Engineer: The surface our nanobody covers is a patch of strands and adjoining loops on a DUF3862 domain-containing protein from Gammaproteobacteria.

The target is: MKFKNVLFMLSAIMLLSACSKLTKDNYQQLEVGMSEGEVKAILGSADNCSQNIGTLTCVWGDEESKHIKVRFIADAAITFSNNGL

The starting binder is: QLQLVESGGGLVQPGGSLRLSCEASGFTFDIAVTAWYRQAPGKQRELVAFILSNGRTYYADSVKGRFTISRDNAKNTVYLQMNSLRPEDTAIYYCAKYVKVYGEPDADYWGKGTPVTVSS

Computed backbone of the complex, before any changes:
């Protein structure tokens, strides 16, 4: 019973780590010119997106705490920033 | 503060050519994109073309094949070569630069515009 409980807990920890996409390593993979789809392949679905005169700004995470922010023009990433990573 | 000055606009006949320039002055940040927009009287401002920091370019369908955007880093200038001009290209043309300031919100910079009139 003891080995089975330890193995289950290790598996749960690894699954939780695999679900976190707000990381410095993922942020460093972002490049100018990436499409929205290419960014989503790295970061997953954005939590919030808003549009302003030909630009789209998307946020992963909570803008008031840990987040990654990417700004697009015509489906090309032009700027990105982060906080709390 | 970054300042942008557009030049090269004027009056031209249909089928003619103009080259617009967008010269930046002041301090420079990491410029992610330089874009050309235009606004005809009574219409909304529309994206014409842009060039990314990695050199990739994009064109609106209405100008593709007629306009070419290019960059001269030595002169801190972005050009818009406009060929085969049509009356519907008549507008005030604006240069915009989008910059990233480390640890700060992104910033947009706009020129005052250069008028282009395509008419017989």
């Amino acid at each position: 019973m003891k080995f089975k409980n330890v193995l289950f807990m290790l598996s749960a920890i690894m699954l939780l780590s695999a679900c976190s996409k707000l990381t410095k390593d993922n942020y460093q993979q972002l490049e100018v010119g990436m499409s929205e789809g290419e960014v989503k392949a790295i970061l997953g679905s954005a939590d919030n997106c808003s549009q302003n005169i030909g630009t789209l700004t998307c946020v992963w995470g909570d803008e008031e705490s840990k987040h990654i922010k990417v700004r697009f023009i015509a489906d090309a990433a032009i700027t990105f920033s982060n906080n709390g990573l | 503060q970054l300042q942008l000055v557009e030049s090269g606009g004027g009056l031209v006949q249909p089928g003619g050519s103009l080259r617009l320039s967008c010269e930046a002055s002041g301090f420079t940040f990491d410029i992610a994109v330089t874009a050309w927009y235009r606004q005809a009287p009574g219409k909304q401002r529309e994206l014409v073309a842009f060039i990314l920091s990695n050199g990739r370019t994009y064109y609106a369908d209405s100008v593709k094949g007629r306009f070419t955007i290019s960059r001269d880093n030595a002169k801190n200038t972005v050009y818009l070569q406009m060929n085969s001009l049509r009356p519907e290209d008549t507008a005030i043309y604006y240069c915009a630069k989008y910059v990233k300031v480390y640890g700060e919100p992104d910033a947009d910079y706009w020129g005052k515009g250069t008028p282009v009139t395509v008419s017989s």

How do they meet?

Analyst: Numbering sequentially along each chain, the binder's A32, V33, L47, F50 and Y98 cover the target's hydrophobic I73 and I78. CDR2 reaches the target's V32 loop, and binder D106 and D108 form salt bridges with target R71. All structures and outcomes here are predictions, with no measured affinities behind them.

Engineer: Where does F50P with D108S land relative to the start?

Analyst: On par, as predicted, so the start remains the incumbent, the best design so far and the base for the next. Proline keeps target I73 but loses A74, and serine gives up a salt bridge. New contacts, including binder P105's backbone hydrogen bond to target R71, may compensate.

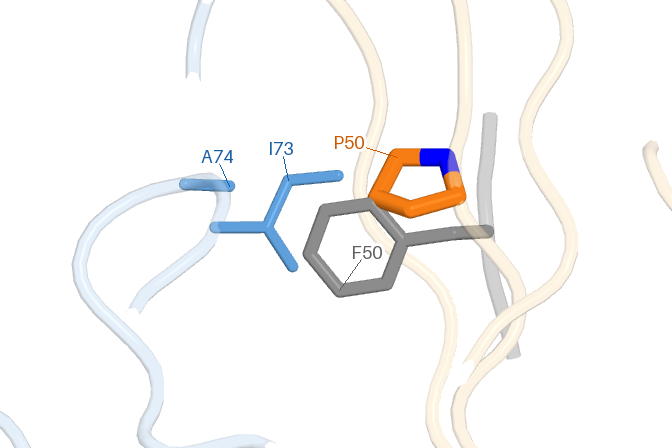
F50P beside target I73 and A74, with the old side chain gray, the new one orange and target residues blue. The close-ups each come from a single predicted structure, whose polar contacts are dashed; the description keeps to bonds found in a majority of the models.

Engineer: Is binding preserved, improved or reduced following Y102E?

Analyst: Predicted binding improves, making this the incumbent. Neither side chain at this CDR3 position touches the target consistently, so contacts don't explain the gain.

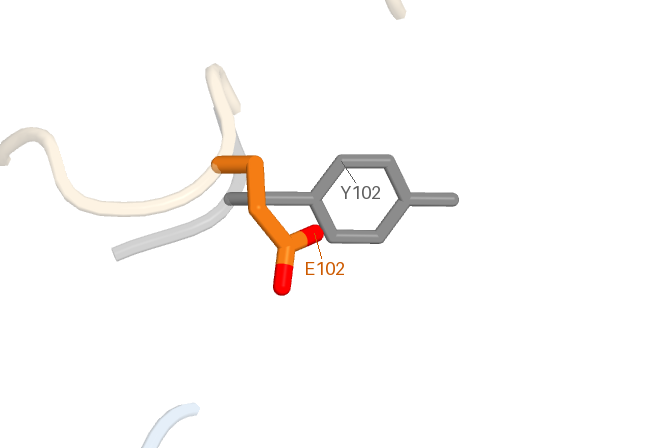
Y102E, with no target residue near enough to draw.

Engineer: What happens to binding with K100Q?

Analyst: It is expected to stay put, and the incumbent stands. Like lysine, glutamine lies against target T79. It adds contact with target F80 and a hydrogen bond to that backbone, without evident benefit.

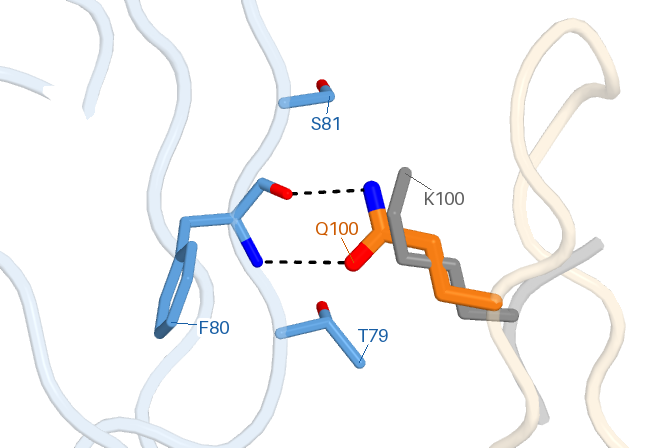
K100Q near target T79, F80 and S81.

Engineer: Give me a call on Y58L with D106L: keep, cut or indifferent?

Analyst: Cut; predicted binding is far worse, and the binder cannot be placed reliably. In the incumbent, Y58 touches target A74, while D106 pairs with target R71 and hydrogen-bonds to T79. Leucine cannot make those polar bonds, though either replacement could be responsible.

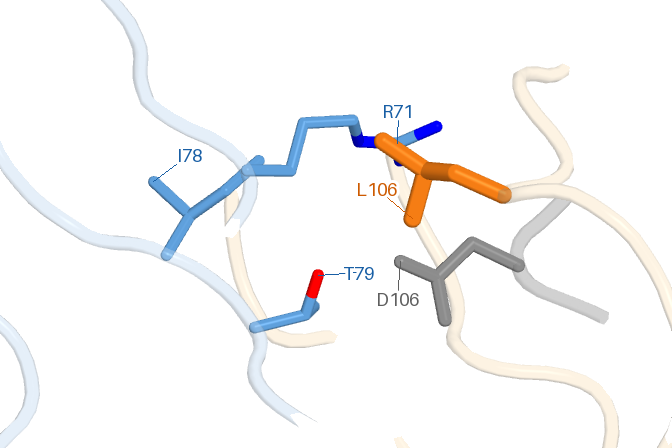
D106L laid onto the incumbent's pose, near target R71, I78 and T79.

Engineer: Verdict on V33A with K100Q?

Analyst: Beneficial in the prediction, and both carry forward. Alanine still touches target I78, glutamine bonds to target F80's backbone, and binder A32 gains contact with I78. Since K100Q alone is neutral, the smaller residue at 33 seems to matter, alone or in combination, perhaps by letting CDR1 settle closer.

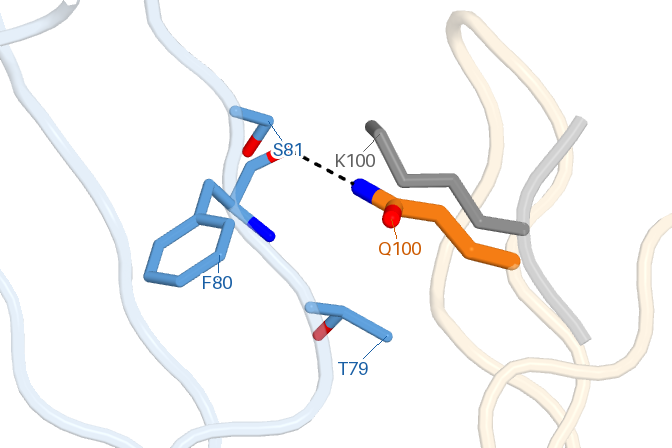
K100Q alongside target T79, F80 and S81.

Engineer: Would it bind better or worse after N54D and Y98F?

Analyst: Worse, by the prediction, so neither stays. Aspartate loses asparagine's hydrogen bond to target V32's backbone, plausibly because it lacks a side-chain donor. Phenylalanine keeps target I73 and I78 but, without the hydroxyl, no longer reaches T55. Either loss could matter.

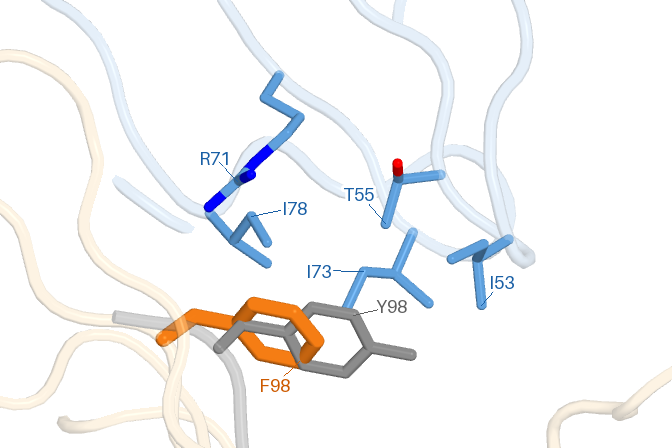
Y98F among target I53, T55, R71, I73 and I78.

Engineer: Where does D106E land relative to the incumbent?

Analyst: On par in predicted binding, so aspartate stays. The longer glutamate rests against target R71 without the salt bridge, suggesting that this particular bridge is dispensable.

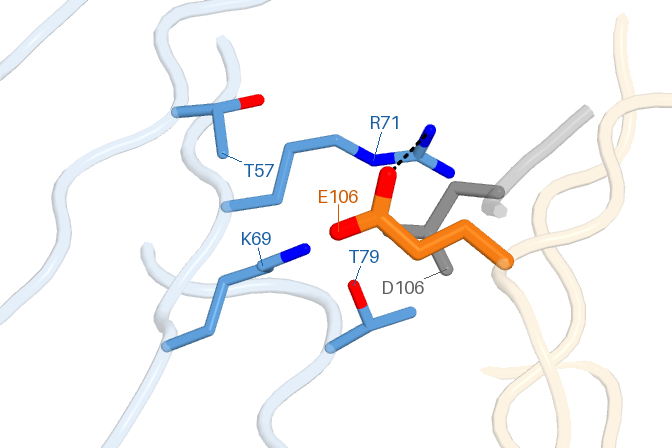
D106E near target T57, K69, R71 and T79.

Engineer: Does N54Y preserve, improve or reduce binding?

Analyst: It reduces predicted binding and is dropped. Tyrosine still touches target V32 but loses the backbone hydrogen bond, and binder A32 leaves target I78. A small amide apparently suits this loop better than a ring.

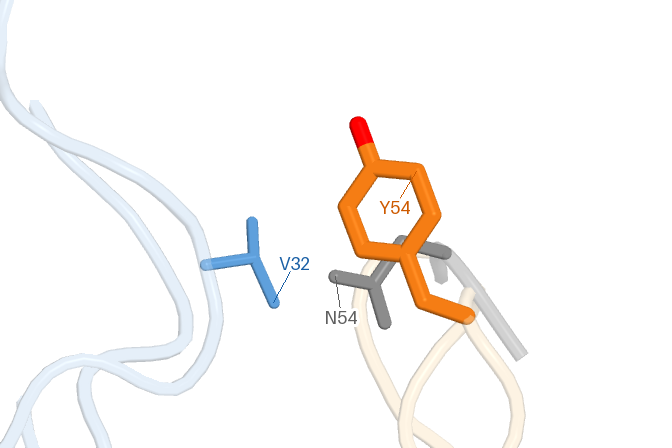
N54Y beside target V32.

Engineer: Suppose A32I and A33G come in. What happens?

Analyst: Computed binding decreases, so both alanines stay. Isoleucine keeps contact with target I78, but glycine, with no side chain, loses it. Binder N54 also lets go of target V32, so the cost may extend beyond CDR1.

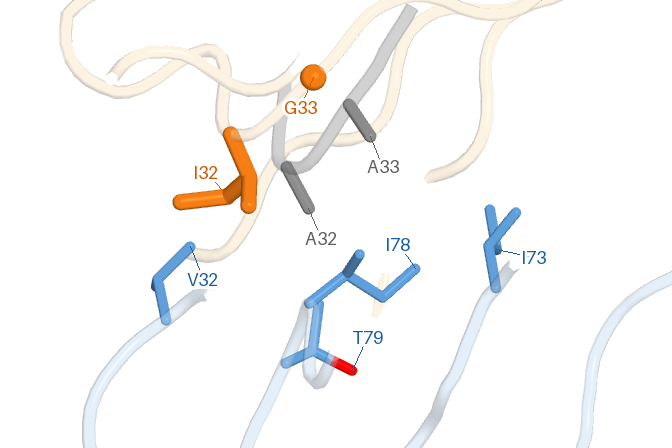
A32I and A33G near target V32, I73, I78 and T79.

Engineer: F50V with V101G: keep, cut or indifferent?

Analyst: Keep both; modelled binding improves. Valine holds target I73 and gives up A76, which binder Y58 picks up. Binder Y37 takes over from W110 against target I53. Less bulk at 50 may help its neighbours fit, though position 101, without lasting contact before or after, could contribute through loop flexibility.

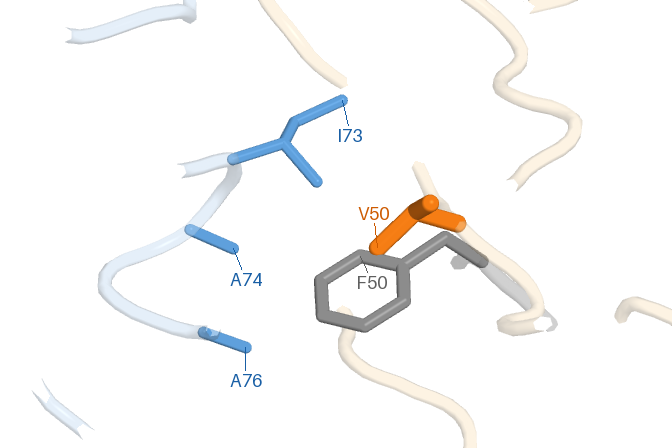
F50V beside target I73, A74 and A76.

Engineer: Your verdict on A32E with Y98A?

Analyst: Strongly detrimental to predicted binding; the incumbent stands. Tyrosine spans target T55, R71, I73 and I78, whereas alanine only grazes the last three. Glutamate loses target I78, and the binder shifts. Removing a central ring and putting charge beside a hydrophobic patch are both plausible causes.

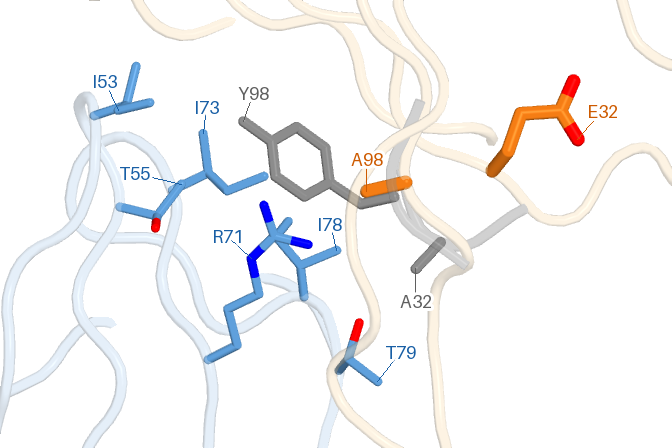
Y98A and A32E near target T55, R71, I73 and I78.

Engineer: Better or worse after N54F and Q100Y?

Analyst: Worse, as computed, so both are dropped. Phenylalanine touches target V32 and G33 but sacrifices the backbone hydrogen bond. Glutamine only brushes target I78, T79 and F80 in this incumbent, and tyrosine turns to V32 instead. The rings may crowd that loop, since binder L52 loses its contact there.

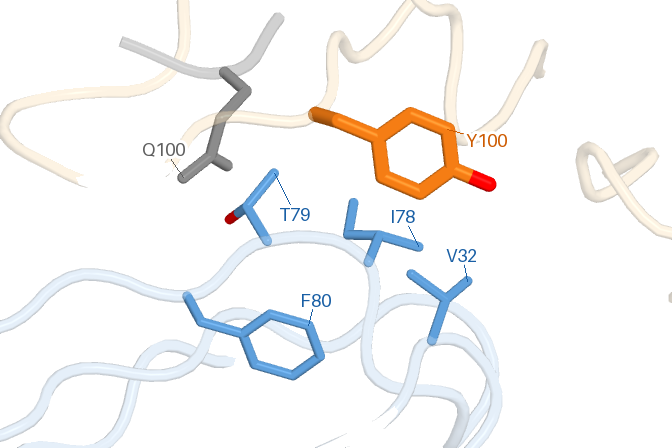
Q100Y near target V32, I78, T79 and F80.

Engineer: Where does the design with L52I and Y98R land?

Analyst: Far below the incumbent in the prediction, with no dependable placement, so it is discarded. Beforehand, L52 touches target V32 and Y98 covers target I73 and I78. Arginine would bring positive charge onto that hydrophobic patch beside target R71, a likely mismatch, although L52I may share the blame.

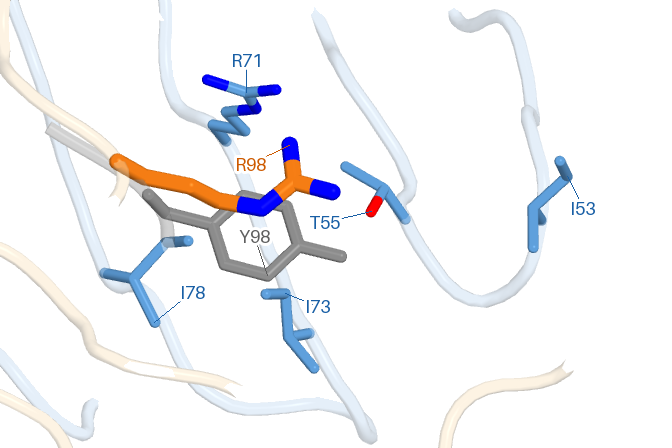
Y98R among target I53, T55, R71, I73 and I78.

Engineer: Is binding preserved, improved or reduced with A32I and D106Y?

Analyst: Preserved, as modelled, leaving the incumbent unchanged. Isoleucine reaches target V32 as well as I78. Tyrosine keeps contact with target R71 and T79 but drops the hydrogen bond to T79. The added hydrophobic contact may offset the losses, which include binder N54's hydrogen bond.

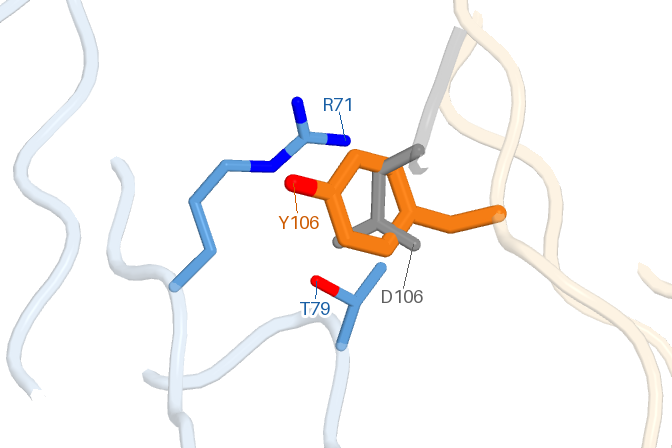
D106Y beside target R71 and T79.

Engineer: What happens on introducing R56Q and T57I?

Analyst: Predicted binding increases, giving a new incumbent. Position 56 skims target V32 and G33 either way, and 57 has no stable contact before or after. Binder L52 gains target I78, so a subtle CDR2 adjustment is possible, but neither replacement can be credited alone.

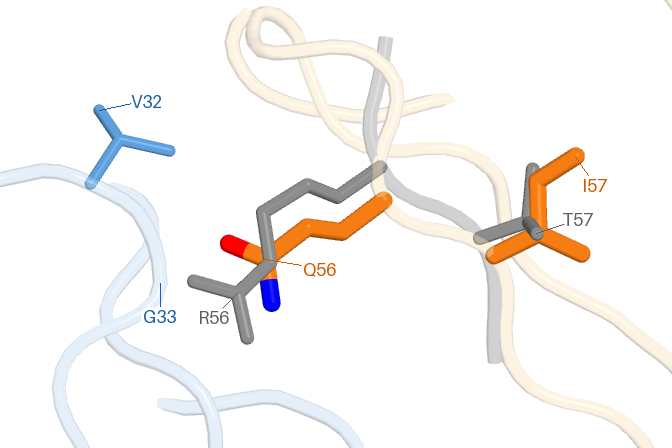
R56Q and T57I near target V32 and G33.

Engineer: Your call on Y98R with D106N?

Analyst: Cut; expected binding worsens greatly, and no trustworthy pose emerges. The design removes the ring covering target T55, I73 and I78, plus a charge paired with target R71. Since position 106 tolerates losing its charge in the tyrosine design, Y98R is the likelier cause, though it is not isolated.

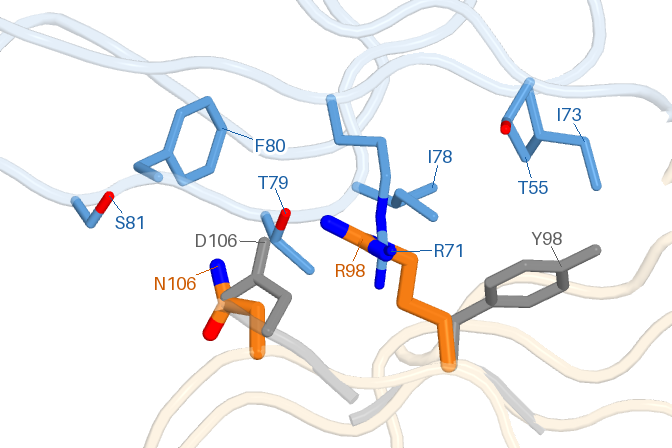
Y98R and D106N laid onto the incumbent's pose, near target T55, R71, I73, I78 and T79.

Engineer: Verdict on V50F?

Analyst: Detrimental in the prediction, so valine stays. Phenylalanine touches target A74 and A76 in addition to I73, but binder Y37 loses target I53 and binder L52 loses target I78. Its bulk seems to buy local contact at the expense of the wider fit.

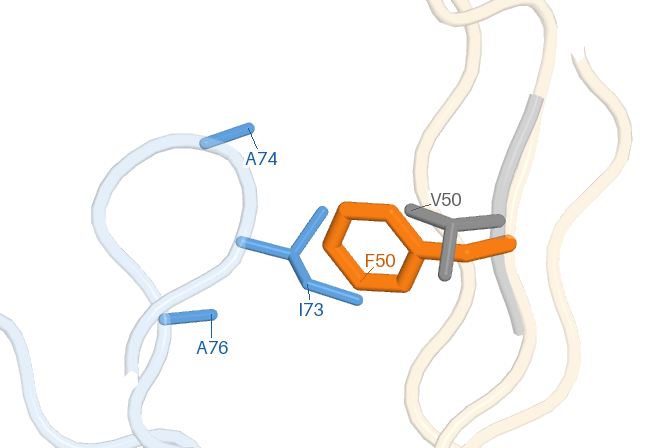
V50F beside target I73, A74 and A76.

Engineer: Which design is best overall?

Analyst: The one carrying V33A, F50V, R56Q, T57I, K100Q, V101G and Y102E, predicted to bind far better than the start, with a confidently modelled interface.

Its sequence is: QLQLVESGGGLVQPGGSLRLSCEASGFTFDIAATAWYRQAPGKQRELVAVILSNGQIYYADSVKGRFTISRDNAKNTVYLQMNSLRPEDTAIYYCAKYVQGEGEPDADYWGKGTPVTVSS

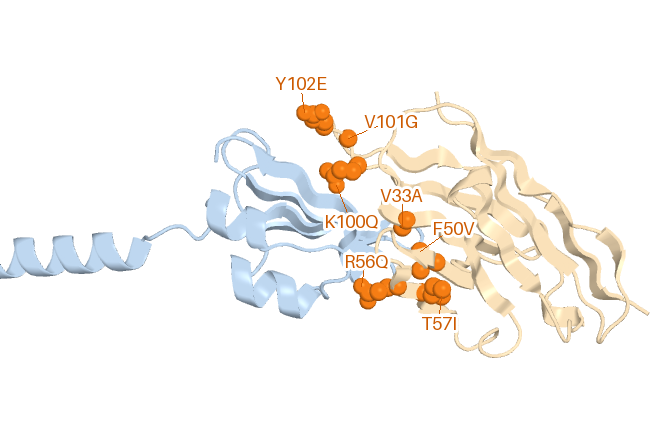
The whole final complex, with the target pale blue, the binder pale orange and side chains that differ from the start as orange spheres.

Engineer: What does this target want from a binder?

Analyst: The predictions favor close hydrophobic cover over target I73 and I78: tyrosine at binder 98, compact A32, A33 and V50, and leucines at 47 and 52. Binder Y37 and Y58 extend that cover to target I53 and A76.

Around it, they favor amides at binder 54 and 100, bonding to the backbones of target V32 and F80, with firmer evidence for N54. Binder D106 and D108 pair with target R71, though each is replaced in some design without predicted cost. Glutamate at binder 102 is favored for reasons the contacts don't reveal.

They disfavor phenylalanine at binder 50 and a ring at 54. From paired replacements only, they also caution against alanine or arginine at 98, acids at 32 or 54, and glycine at 33.